# Reading an antibody interface on a four-helix bundle

The starting design was an antibody Fv, made of heavy (HC) and light (LC) variable domains, modelled against a four-helix bundle protein.

Target: MYNKNNNFTALIVWQKAHNFVLGVYKITSKFPKEEIYILTSQFRKAAISIPANIAEGYKKSGKKDKIQFYDIAQGSLEECRYYIILSNDLEYGKFEELYQKLEEVSKLLSKYSSTIKNSEF

Starting design: VH: EVQLVESGGGLVQPGGSLRLSCAASGFTSDFYSMHWVRQAPGKGLEWVASIITIKGKTYYADSVKGRFTISADTSKNTAYLQMNSLRAEDTAVYYCARGGDDSSKLLFMAYWGQGTLVTVSS VL: DIQMTQSPSSLSASVGDRVTITCRASQSIYSVVAWYQQKPGKAPKLLIYSARKLNSGVPSRFSGSRSGTDFTLTISSLQPEDFATYYCQQRPSPEKILLTFGQGTKVEIK

A model of the two together, with the target as the first chain:
């Protein structure tokens, strides 16, 4: 309760997830305008959900509550993996760099979640 | 009522050809992806070919590359599989499958037909 | 050479049991995973897409998860209608649309 300096922005997994979101915004800004309310919106929403749920889980006091939010973040990450594949199939851009950022977040989040699950919290 | 209906299966000799059709009906939108998946008797599922109709791009399993051709006529809501140089190991039930209607499911096989049997035998 | 290794190949369980089926992707770069159910004499149907999301009309006792290259389908409380063969499917790369099915897991109700 009194930990006002408890800051999720210090988490490396959050920093990498935030950078991935910036990458999604950059590449989707070049998508066809007809996608604004469809693919562009859905991809950005899934991307934002990753660092948002990491931040929310970080503030939870219980192990099970933390893991629940990290599972939501993992689900949004899988959605983003799909949207990269779809966007590449539609020829909307070059996604190799963005996918590498996503896979880094995926590995970090899996390790972080496993550490919490196995810890003495 | 939505349906995918395969047709064109039958008995054919090795080296022969068949053309399968997959007609979609009851859908409110054109398909964005169509797939062929086969299942030999008593065996598991094997992906055969896919088409993404927006760009007309086609994809094939190595086992059929150069022998099979997938195509689509979106004005008729129909996909096709031209099968040439057929072999005994091509004997299977051939399913067509369609991508979902929304962007979250476009690349997943959300709808399936009931299959058409292809038998390659002397 | 891209493979989905699915385990177990078959299992028998009682109504109410928790059932877990695992599918391991041979490569992790662009794995996009779905789960399908196929009953004898019927076409497959989509259960889970994007590794974790339930398809419309699928009971909530079905769930999917991922840990690295390991993907899991869980049935939390097995019902008699869940007798079927289950397949995982992946697409390993955006540049190489190679759809690969696992070998299947036959679930039998005692």
């Amino acid at each position: 309760m009194y930990n006002k300096n408890n800051n999720f922005t210090a988490l490396i997994v959050w920093q990498k997830a935030h950078n991935f979101v910036l990458g999604v915004y950059k590449i989707t800004s070049k998508f066809p305008k007809e996608e604004i309310y469809i693919l562009t919106s859905q991809f950005r929403k899934a991307a934002i959900s990753i660092p948002a749920n990491i931040a929310e889980g970080y503030k939870k006091s219980g192990k099970k509550d933390k893991i629940q939010f990290y599972d939501i973040a993992q689900g949004s990450l899988e959605e983003c993996r799909y949207y990269i594949i779809l966007s590449n199939d539609l020829e909307y851009g070059k996604f190799e760099e963005l996918y590498q950022k996503l896979e880094e977040v995926s590995k970090l989040l899996s390790k972080y979640s496993s550490t919490i699950k196995n810890s003495e919290f | 009522e939505v349906q995918l209906v395969e047709s064109g299966g039958g008995l054919v000799q090795p080296g022969g050809s068949l053309r399968l059709s997959c007609a979609a009906s009851g859908f409110t939108s054109d398909f964005y992806s169509m797939h062929w998946v086969r299942q030999a008797p008593g065996k598991g599922l094997e992906w055969v070919a896919s088409i993404i109709t927006i760009k007309g791009k086609t994809y094939y399993a190595d086992s059929v590359k150069g022998r099979f051709t997938i195509s689509a006529d979106t004005s008729k809501n129909t996909a096709y599989l031209q099968m040439n140089s057929l072999r005994a190991e091509d004997t299977a039930v051939y399913y067509c499958a369609r991508g979902g209607d929304d962007s979250s499911k476009l690349l997943f096989m959300a709808y399936w037909g009931q299959g058409t049997l292809v038998t390659v035998s002397s | 050479d891209i493979q989905m290794t699915q385990s177990p190949s078959s299992l028998s369980a009682s109504v109410g049991d928790r059932v877990t089926i695992t599918c391991r992707a041979s490569q992790s770069i662009y794995s996009v995973v779905a789960w399908y159910q196929q009953k004898p004499g019927k076409a497959p149907k989509l259960l889970i897409y994007s590794a974790r999301k339930l398809n419309s009309g699928v009971p909530s006792r079905f769930s999917g998860s991922r840990s690295g290259t390991d993907f899991t389908l869980t049935i939390s409380s097995l019902q008699p209608e869940d007798f079927a063969t289950y397949y995982c499917q992946q697409r390993p790369s955006p540049e190489k649309i190679l759809l690969t099915f696992g070998q299947g897991t036959k679930v039998e109700i005692k």

All structures and binding outcomes here came from computation, and none was measured in an experiment. Numbering is sequential along each chain rather than by an antibody scheme. Binder residues carry HC or LC, and the rest belong to the target.

The Fv sat mainly along one helix. CDR-H3 covered Tyr82, Ile85 and Leu86, CDR-L1 reached Tyr99, and CDR-H2 lay over Asp89, Leu90 and Glu91. Basic LC side chains paired with the acidic Glu78, Glu79 and Asp89. Each candidate was built on the baseline, the best design up to that point, and compared with it.

## Candidate 1

With HC F108I and LC K53N, the binder was predicted to hold the target less firmly. HC Phe108 in CDR-H3 had rested against Tyr82, and LC Lys53 in CDR-L2 had formed a salt bridge with Glu79. The candidate could not be placed reliably, so losing either the ring or the charge may have been responsible.

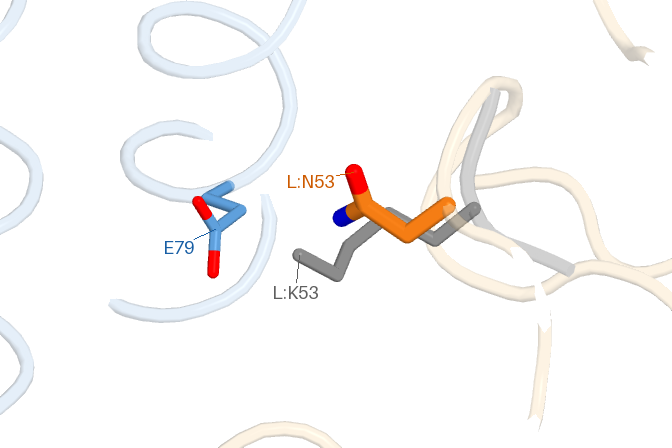
LC K53N beside Glu79, with the old side chain gray, the new one orange and target residues blue. Each close-up shows one of several predicted models, with close polar atoms joined by dashes; the description keeps to bonds found in a majority of the models.

## Candidate 2

Computationally, the binder carrying HC K55E and LC R52N bound unfavorably compared with the baseline. HC Lys55 had leaned on Glu91, while LC Arg52 had hydrogen-bonded to the Asp71 backbone and lain against Gln74 and Gly75. No dependable pose emerged. Both swaps removed positive charge near acidic residues, which plausibly weakened the attraction.

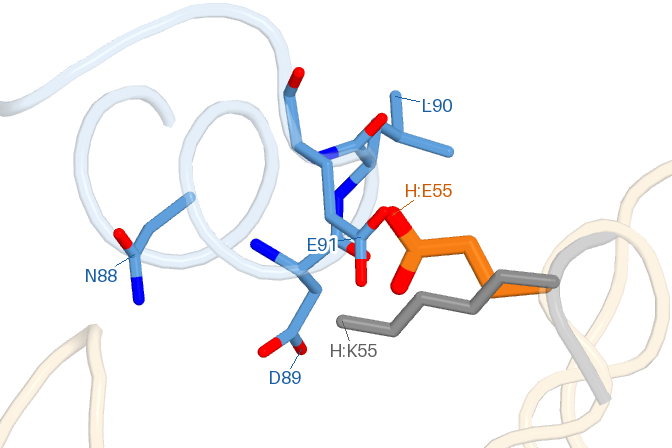
HC K55E laid onto the earlier design's pose, near Asn88, Asp89, Leu90 and Glu91.

## Candidate 3

Consider LC S50N, R52H and R91H. Relative to the baseline, predicted affinity was lowered. LC Ser50 had only grazed Glu78 and Tyr82, but LC Arg52 had reached Asp71, and LC Arg91 in CDR-L3 had touched Ile85 and paired with Asp89. Histidine is shorter than arginine and mostly uncharged, though the uncertain pose left the cause open.

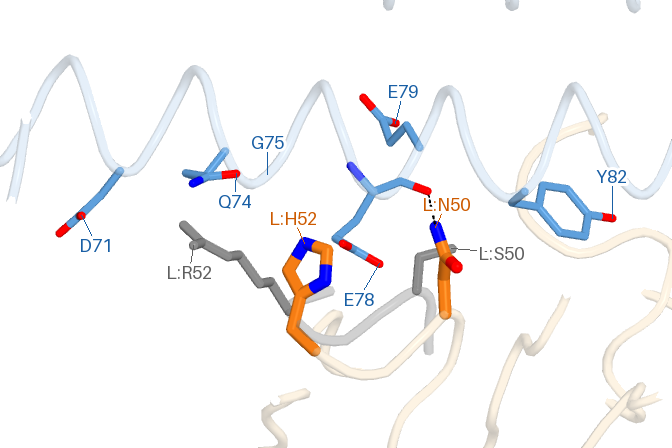
LC R52H and S50N near Asp71, Gly75, Glu78 and Tyr82.

## Candidate 4

Two swaps were made, HC I52N and L106A, and the modelled outcome was essentially no change. In CDR-H2, HC Asn52 traded packing on Asp89 for a hydrogen bond to its backbone. HC Ala106 kept both the backbone hydrogen bond to Tyr82 and the contact with Leu86, suggesting that a long side chain was unnecessary there. The baseline stayed.

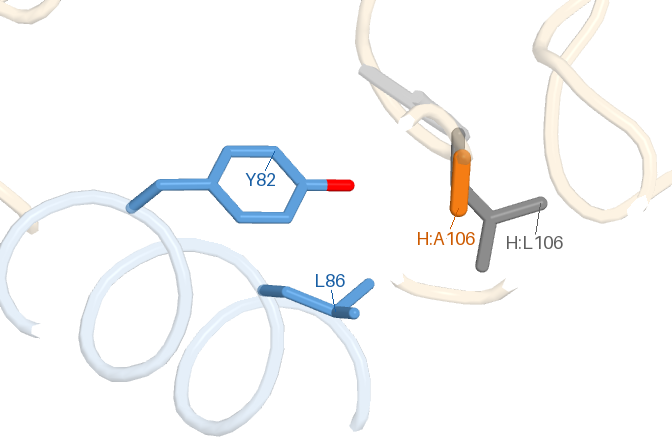
HC L106A beside Tyr82 and Leu86.

## Candidate 5

In the predictions, HC K105V, HC L107I and LC S31W appeared to compromise binding. HC Leu107 had nestled among Tyr82, Ile85 and Leu86, whereas HC Lys105 and LC Ser31 had hardly met the target. Tryptophan might have crowded the edge near Glu78 and Arg81, but there was no trustworthy pose to check.

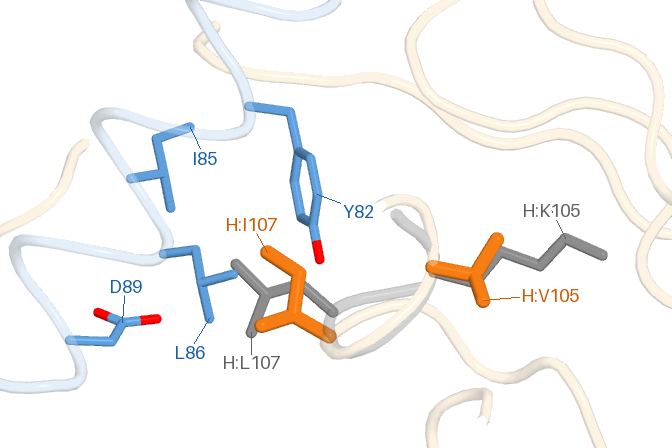
HC L107I and K105V near Tyr82, Ile85, Leu86 and Asp89.

## Candidate 6

With LC Y30W, S93F and I97R, the binder was expected to hold the target more firmly. In CDR-L1, LC Trp30 gave up the tyrosine's backbone hydrogen bond to Tyr99 but spread across Arg81, Ile84, Tyr99 and Leu102. In CDR-L3, LC Phe93 covered Ile84, Ile85, Asn88 and Tyr99, where serine had just brushed Ile85. LC Arg97 found no lasting partner.

Large rings can shield nonpolar surface from water, which probably helped, as may the end of a like-charge approach between LC Glu95 and Glu96. This candidate became the baseline.

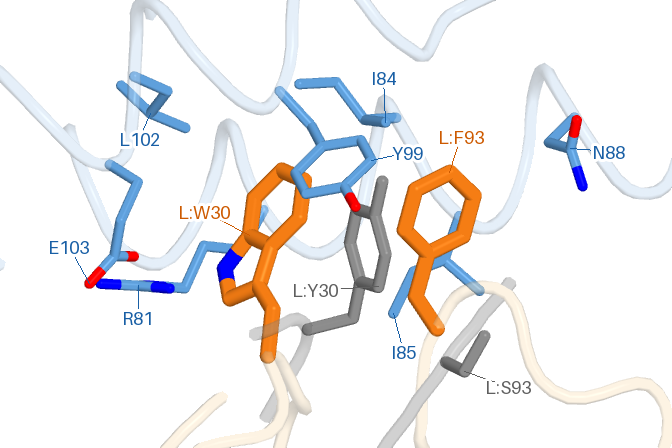
LC Y30W and S93F against Arg81, Ile84, Ile85, Asn88, Tyr99 and Leu102.

## Candidate 7

Computationally, the binder carrying HC S103Y and LC A51T bound favorably compared with the baseline. HC Ser103 in CDR-H3 had hydrogen-bonded to Gln42. Tyrosine instead reached Ile38, Leu39 and Leu86 and hydrogen-bonded to Glu35, keeping the backbone bond to Tyr82. LC Thr51 touched Glu78 more lightly than alanine had, so the newly covered hydrophobic patch seemed the likelier explanation. Both swaps were kept.

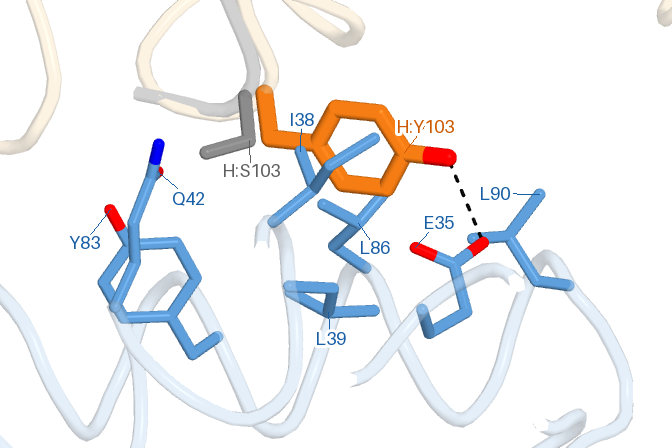
HC S103Y among Glu35, Ile38, Leu39, Gln42 and Leu86.

## Candidate 8

Consider HC L107I and LC K96R. Predicted affinity was neither clearly raised nor lowered, and the baseline stood. HC Ile107 retained Tyr82 and Ile85 but lost Leu86. LC Arg96 in CDR-L3 preserved the lysine's contacts with Asn88 and Asp89, though not its salt bridge to Glu91. Isoleucine was tolerable here, hinting that candidate 5 had suffered from its other swaps.

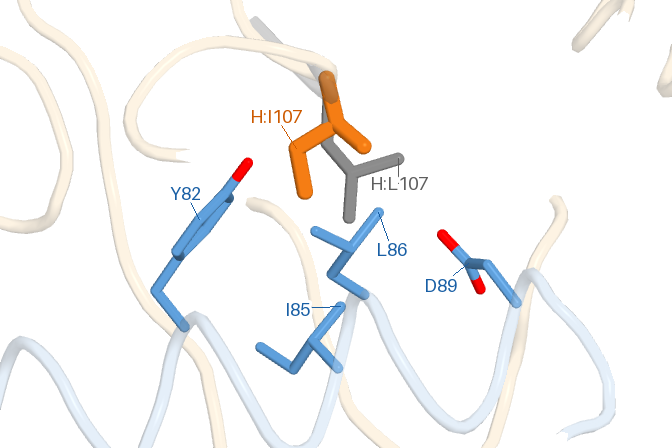
HC L107I beside Tyr82, Ile85 and Leu86.

## Candidate 9

The next swaps were HC Y103P and LC P92V, and computed binding stayed about level, so neither was kept. HC Pro103 lost Glu35 and Leu86 but packed against Ile38, Leu39 and Gln42 and maintained the backbone bond to Tyr82. Its neighbor HC Asp102 gained a hydrogen bond to Gln42, perhaps compensating. LC Val92, like the proline before it, only skimmed Ile85.

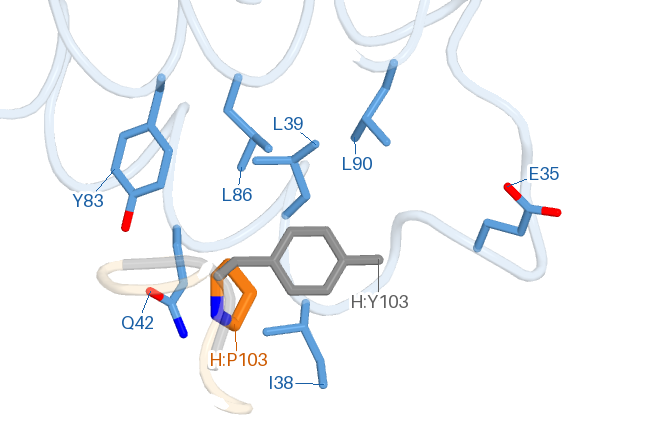
HC Y103P near Glu35, Ile38, Leu39, Gln42 and Leu86.

## Candidate 10

In the modelling, HC L107W and LC W30Y appeared to compromise binding severely. The reversion removed a tryptophan that stretched from Arg81 and Ile84 to Leu102 and hydrogen-bonded to Glu103. Meanwhile, the new tryptophan may have been too bulky for the space among Tyr82, Ile85 and Leu86. With the pose unresolved, these effects could not be separated.

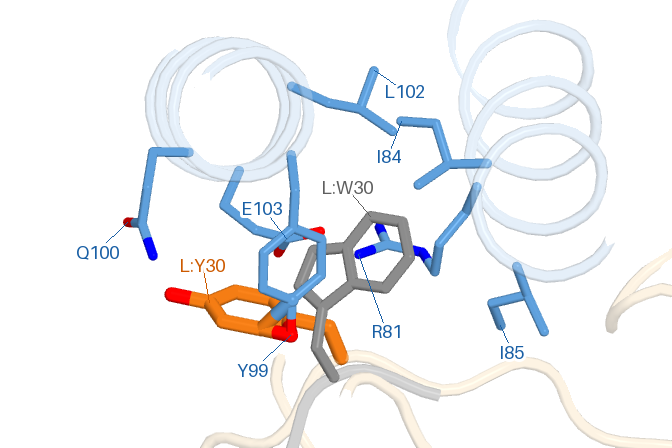
LC W30Y near Arg81, Ile84, Tyr99, Leu102 and Glu103.

## Candidate 11

With HC Y103F and LC S31D, the binder was predicted to hold the target less firmly. HC Phe103 still covered Ile38, Leu39 and Leu86 but, lacking a hydroxyl, lost Glu35. Proline had lost that bond without a net penalty, so it may not be the whole explanation. LC Asp31 brought negative charge to the fringe of Glu78, and the nearby LC Trp30 and LC Phe93 lost Ile85 and Ile84, respectively.

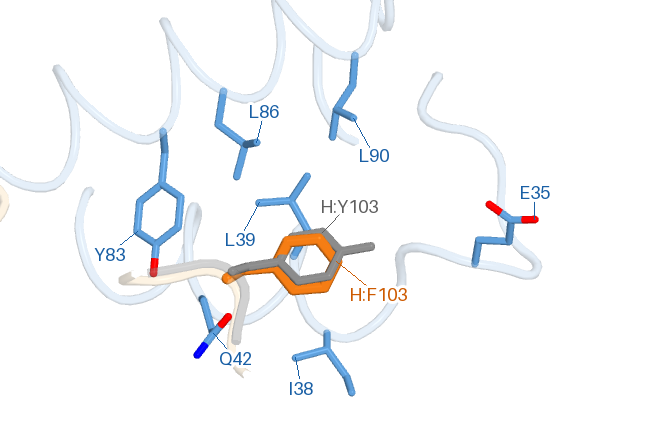
HC Y103F among Glu35, Ile38, Leu39 and Leu86.

## Candidate 12

Computationally, the binder carrying HC K57D and LC R91D bound far less favorably than the baseline. HC Lys57 in CDR-H2 had formed a salt bridge with Glu91, and LC Arg91 another with Asp89. No credible pose was found, but putting carboxylates opposite carboxylates probably turned attraction into repulsion.

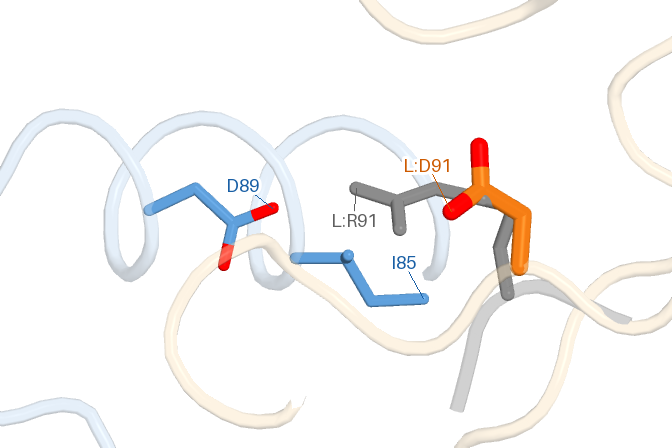
LC R91D laid onto the earlier design's pose, near Ile85 and Asp89.

## Candidate 13

Consider HC S104R, K105T and L107F, all in CDR-H3. Relative to the baseline, modelled affinity fell. HC Arg104 and HC Thr105 remained as peripheral as the residues they replaced. HC Phe107 kept Tyr82 and gained a backbone bond to it, but touched Asp89 instead of Ile85 and Leu86. Together with candidate 10, this suggested that the site suited aliphatic side chains better than rings.

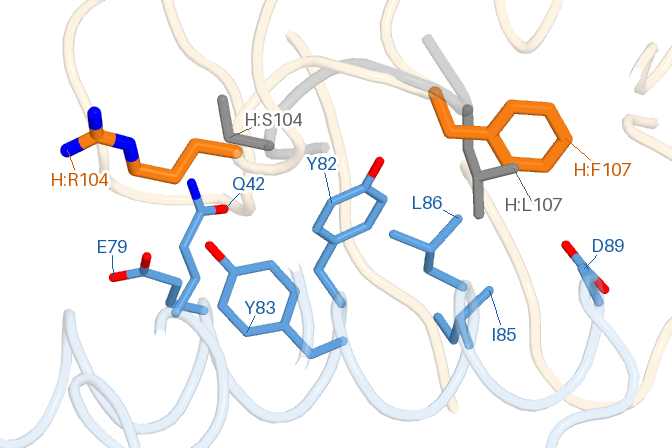
HC L107F and S104R near Gln42, Tyr82, Tyr83, Ile85, Leu86 and Asp89.

## Candidate 14

The binder next received HC S104A and LC K53R, and the predicted outcome was an improvement. In the baseline, LC Lys53 scarcely reached Glu79, whereas arginine packed against it and formed a salt bridge. Its longer reach and broad charged tip probably helped, since HC Ala104 stayed as marginal as serine near Gln42, Tyr82 and Tyr83. Both swaps were carried forward.

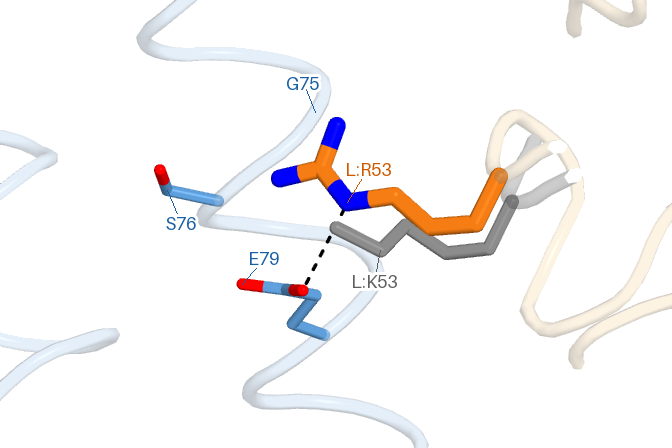
LC K53R beside Gly75, Ser76 and Glu79.

## Candidate 15

By prediction, HC Y103S with LC I29S and F93S appeared to weaken binding greatly. HC Ser103 regained hydrogen bonding to Gln42 and still touched Leu39, but lost Glu35, Ile38 and Leu86. LC Ser93 abandoned the surface from Ile84 to Tyr99, and LC Trp30 lost part of its footing. LC Ser29 merely brushed Tyr99. The added polar contacts apparently could not replace so much packing.

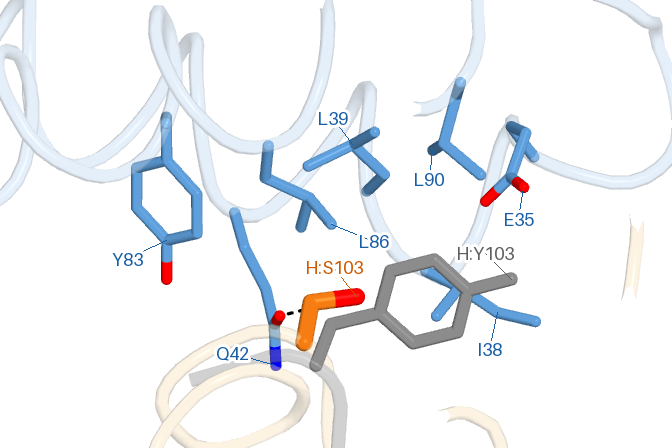
HC Y103S near Glu35, Ile38, Leu39, Gln42 and Leu86.

## Candidate 16

With HC Y103D and A104E, the binder was expected to hold the target much less firmly. HC Asp103 hydrogen-bonded to the Leu39 backbone, but lost Ile38 and Leu86 and placed its charge close to Glu35. HC Glu104 added another acid while making little contact. Repulsion and lost hydrophobic cover were both likely costs.

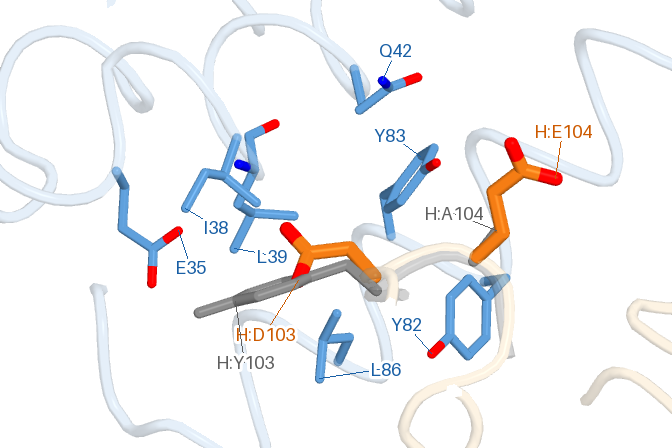
HC Y103D and A104E near Glu35, Ile38, Leu39, Tyr82 and Leu86.

## Candidate 17

Computationally, the binder carrying HC F31I and LC R91I bound favorably compared with the baseline, and it took over that role. In CDR-H1, HC Ile31 only grazed Leu90, where phenylalanine had packed. LC Ile91 gave up the Asp89 salt bridge and lightly touched Ile85. Elsewhere, HC Lys57 gained Asp89 and HC Leu106 regained Leu86, while LC Trp30 lost Arg81, Ile84 and Leu102. These contacts did not explain the gain, but the LC Arg91 salt bridge was evidently dispensable here.

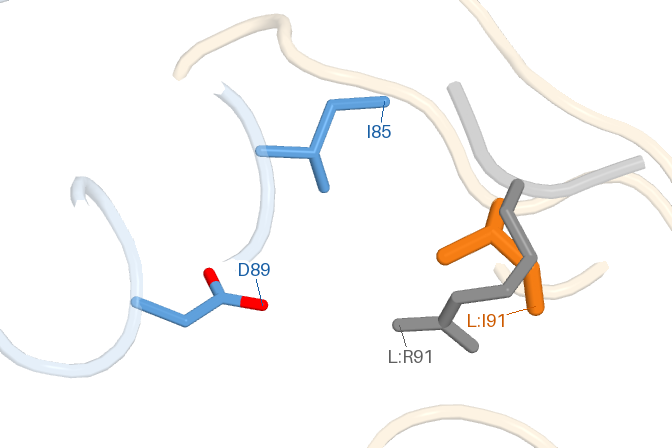
LC R91I beside Ile85 and Asp89.

## The resulting design

Candidate 17 was the best overall, with a confidently modelled interface and far better predicted binding than the start. It carried HC F31I, S103Y and S104A, and LC Y30W, A51T, K53R, R91I, S93F and I97R.

Final design: VH: EVQLVESGGGLVQPGGSLRLSCAASGFTSDIYSMHWVRQAPGKGLEWVASIITIKGKTYYADSVKGRFTISADTSKNTAYLQMNSLRAEDTAVYYCARGGDDYAKLLFMAYWGQGTLVTVSS VL: DIQMTQSPSSLSASVGDRVTITCRASQSIWSVVAWYQQKPGKAPKLLIYSTRRLNSGVPSRFSGSRSGTDFTLTISSLQPEDFATYYCQQIPFPEKRLLTFGQGTKVEIK

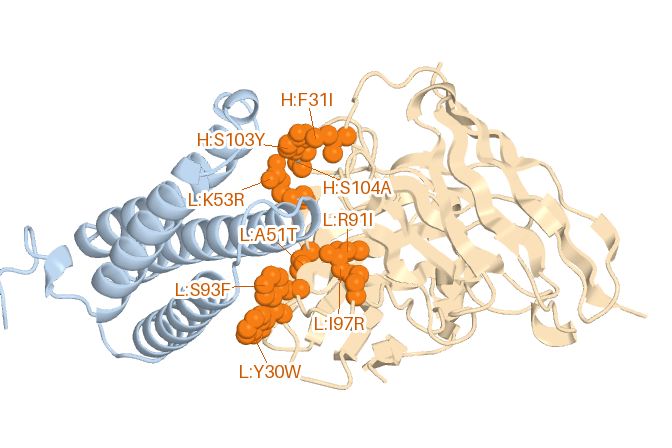
The final complex, with the target pale blue, the binder pale orange and side chains that differ from the start as orange spheres.

## What this target wants

Because swaps always came in groups, preferences at single positions remain inferences. The predictions favored a hydrophobic center on Tyr82, Ile85 and Leu86, held by an aliphatic HC Leu107, the ring of HC Phe108 and backbone hydrogen bonds from CDR-H3. On one flank, they favored HC Tyr103 covering Ile38 and Leu39 and reaching Glu35, with proline a possible substitute. On the other, they favored large aromatics, LC Trp30 and LC Phe93, around Tyr99.

The acidic rim was best met by positive charge. In the final model, LC Arg52 paired with Asp71, LC Arg53 with Glu79, the framework's LC Arg66 with Glu78, LC Arg97 with Asp89 and HC Lys55 with Glu91. Not every salt bridge was needed, as LC Ile91 showed.

The predictions disfavored designs that put acids opposite this rim or Glu35, aromatic bulk at HC 107, or small polar residues in place of the flanking rings.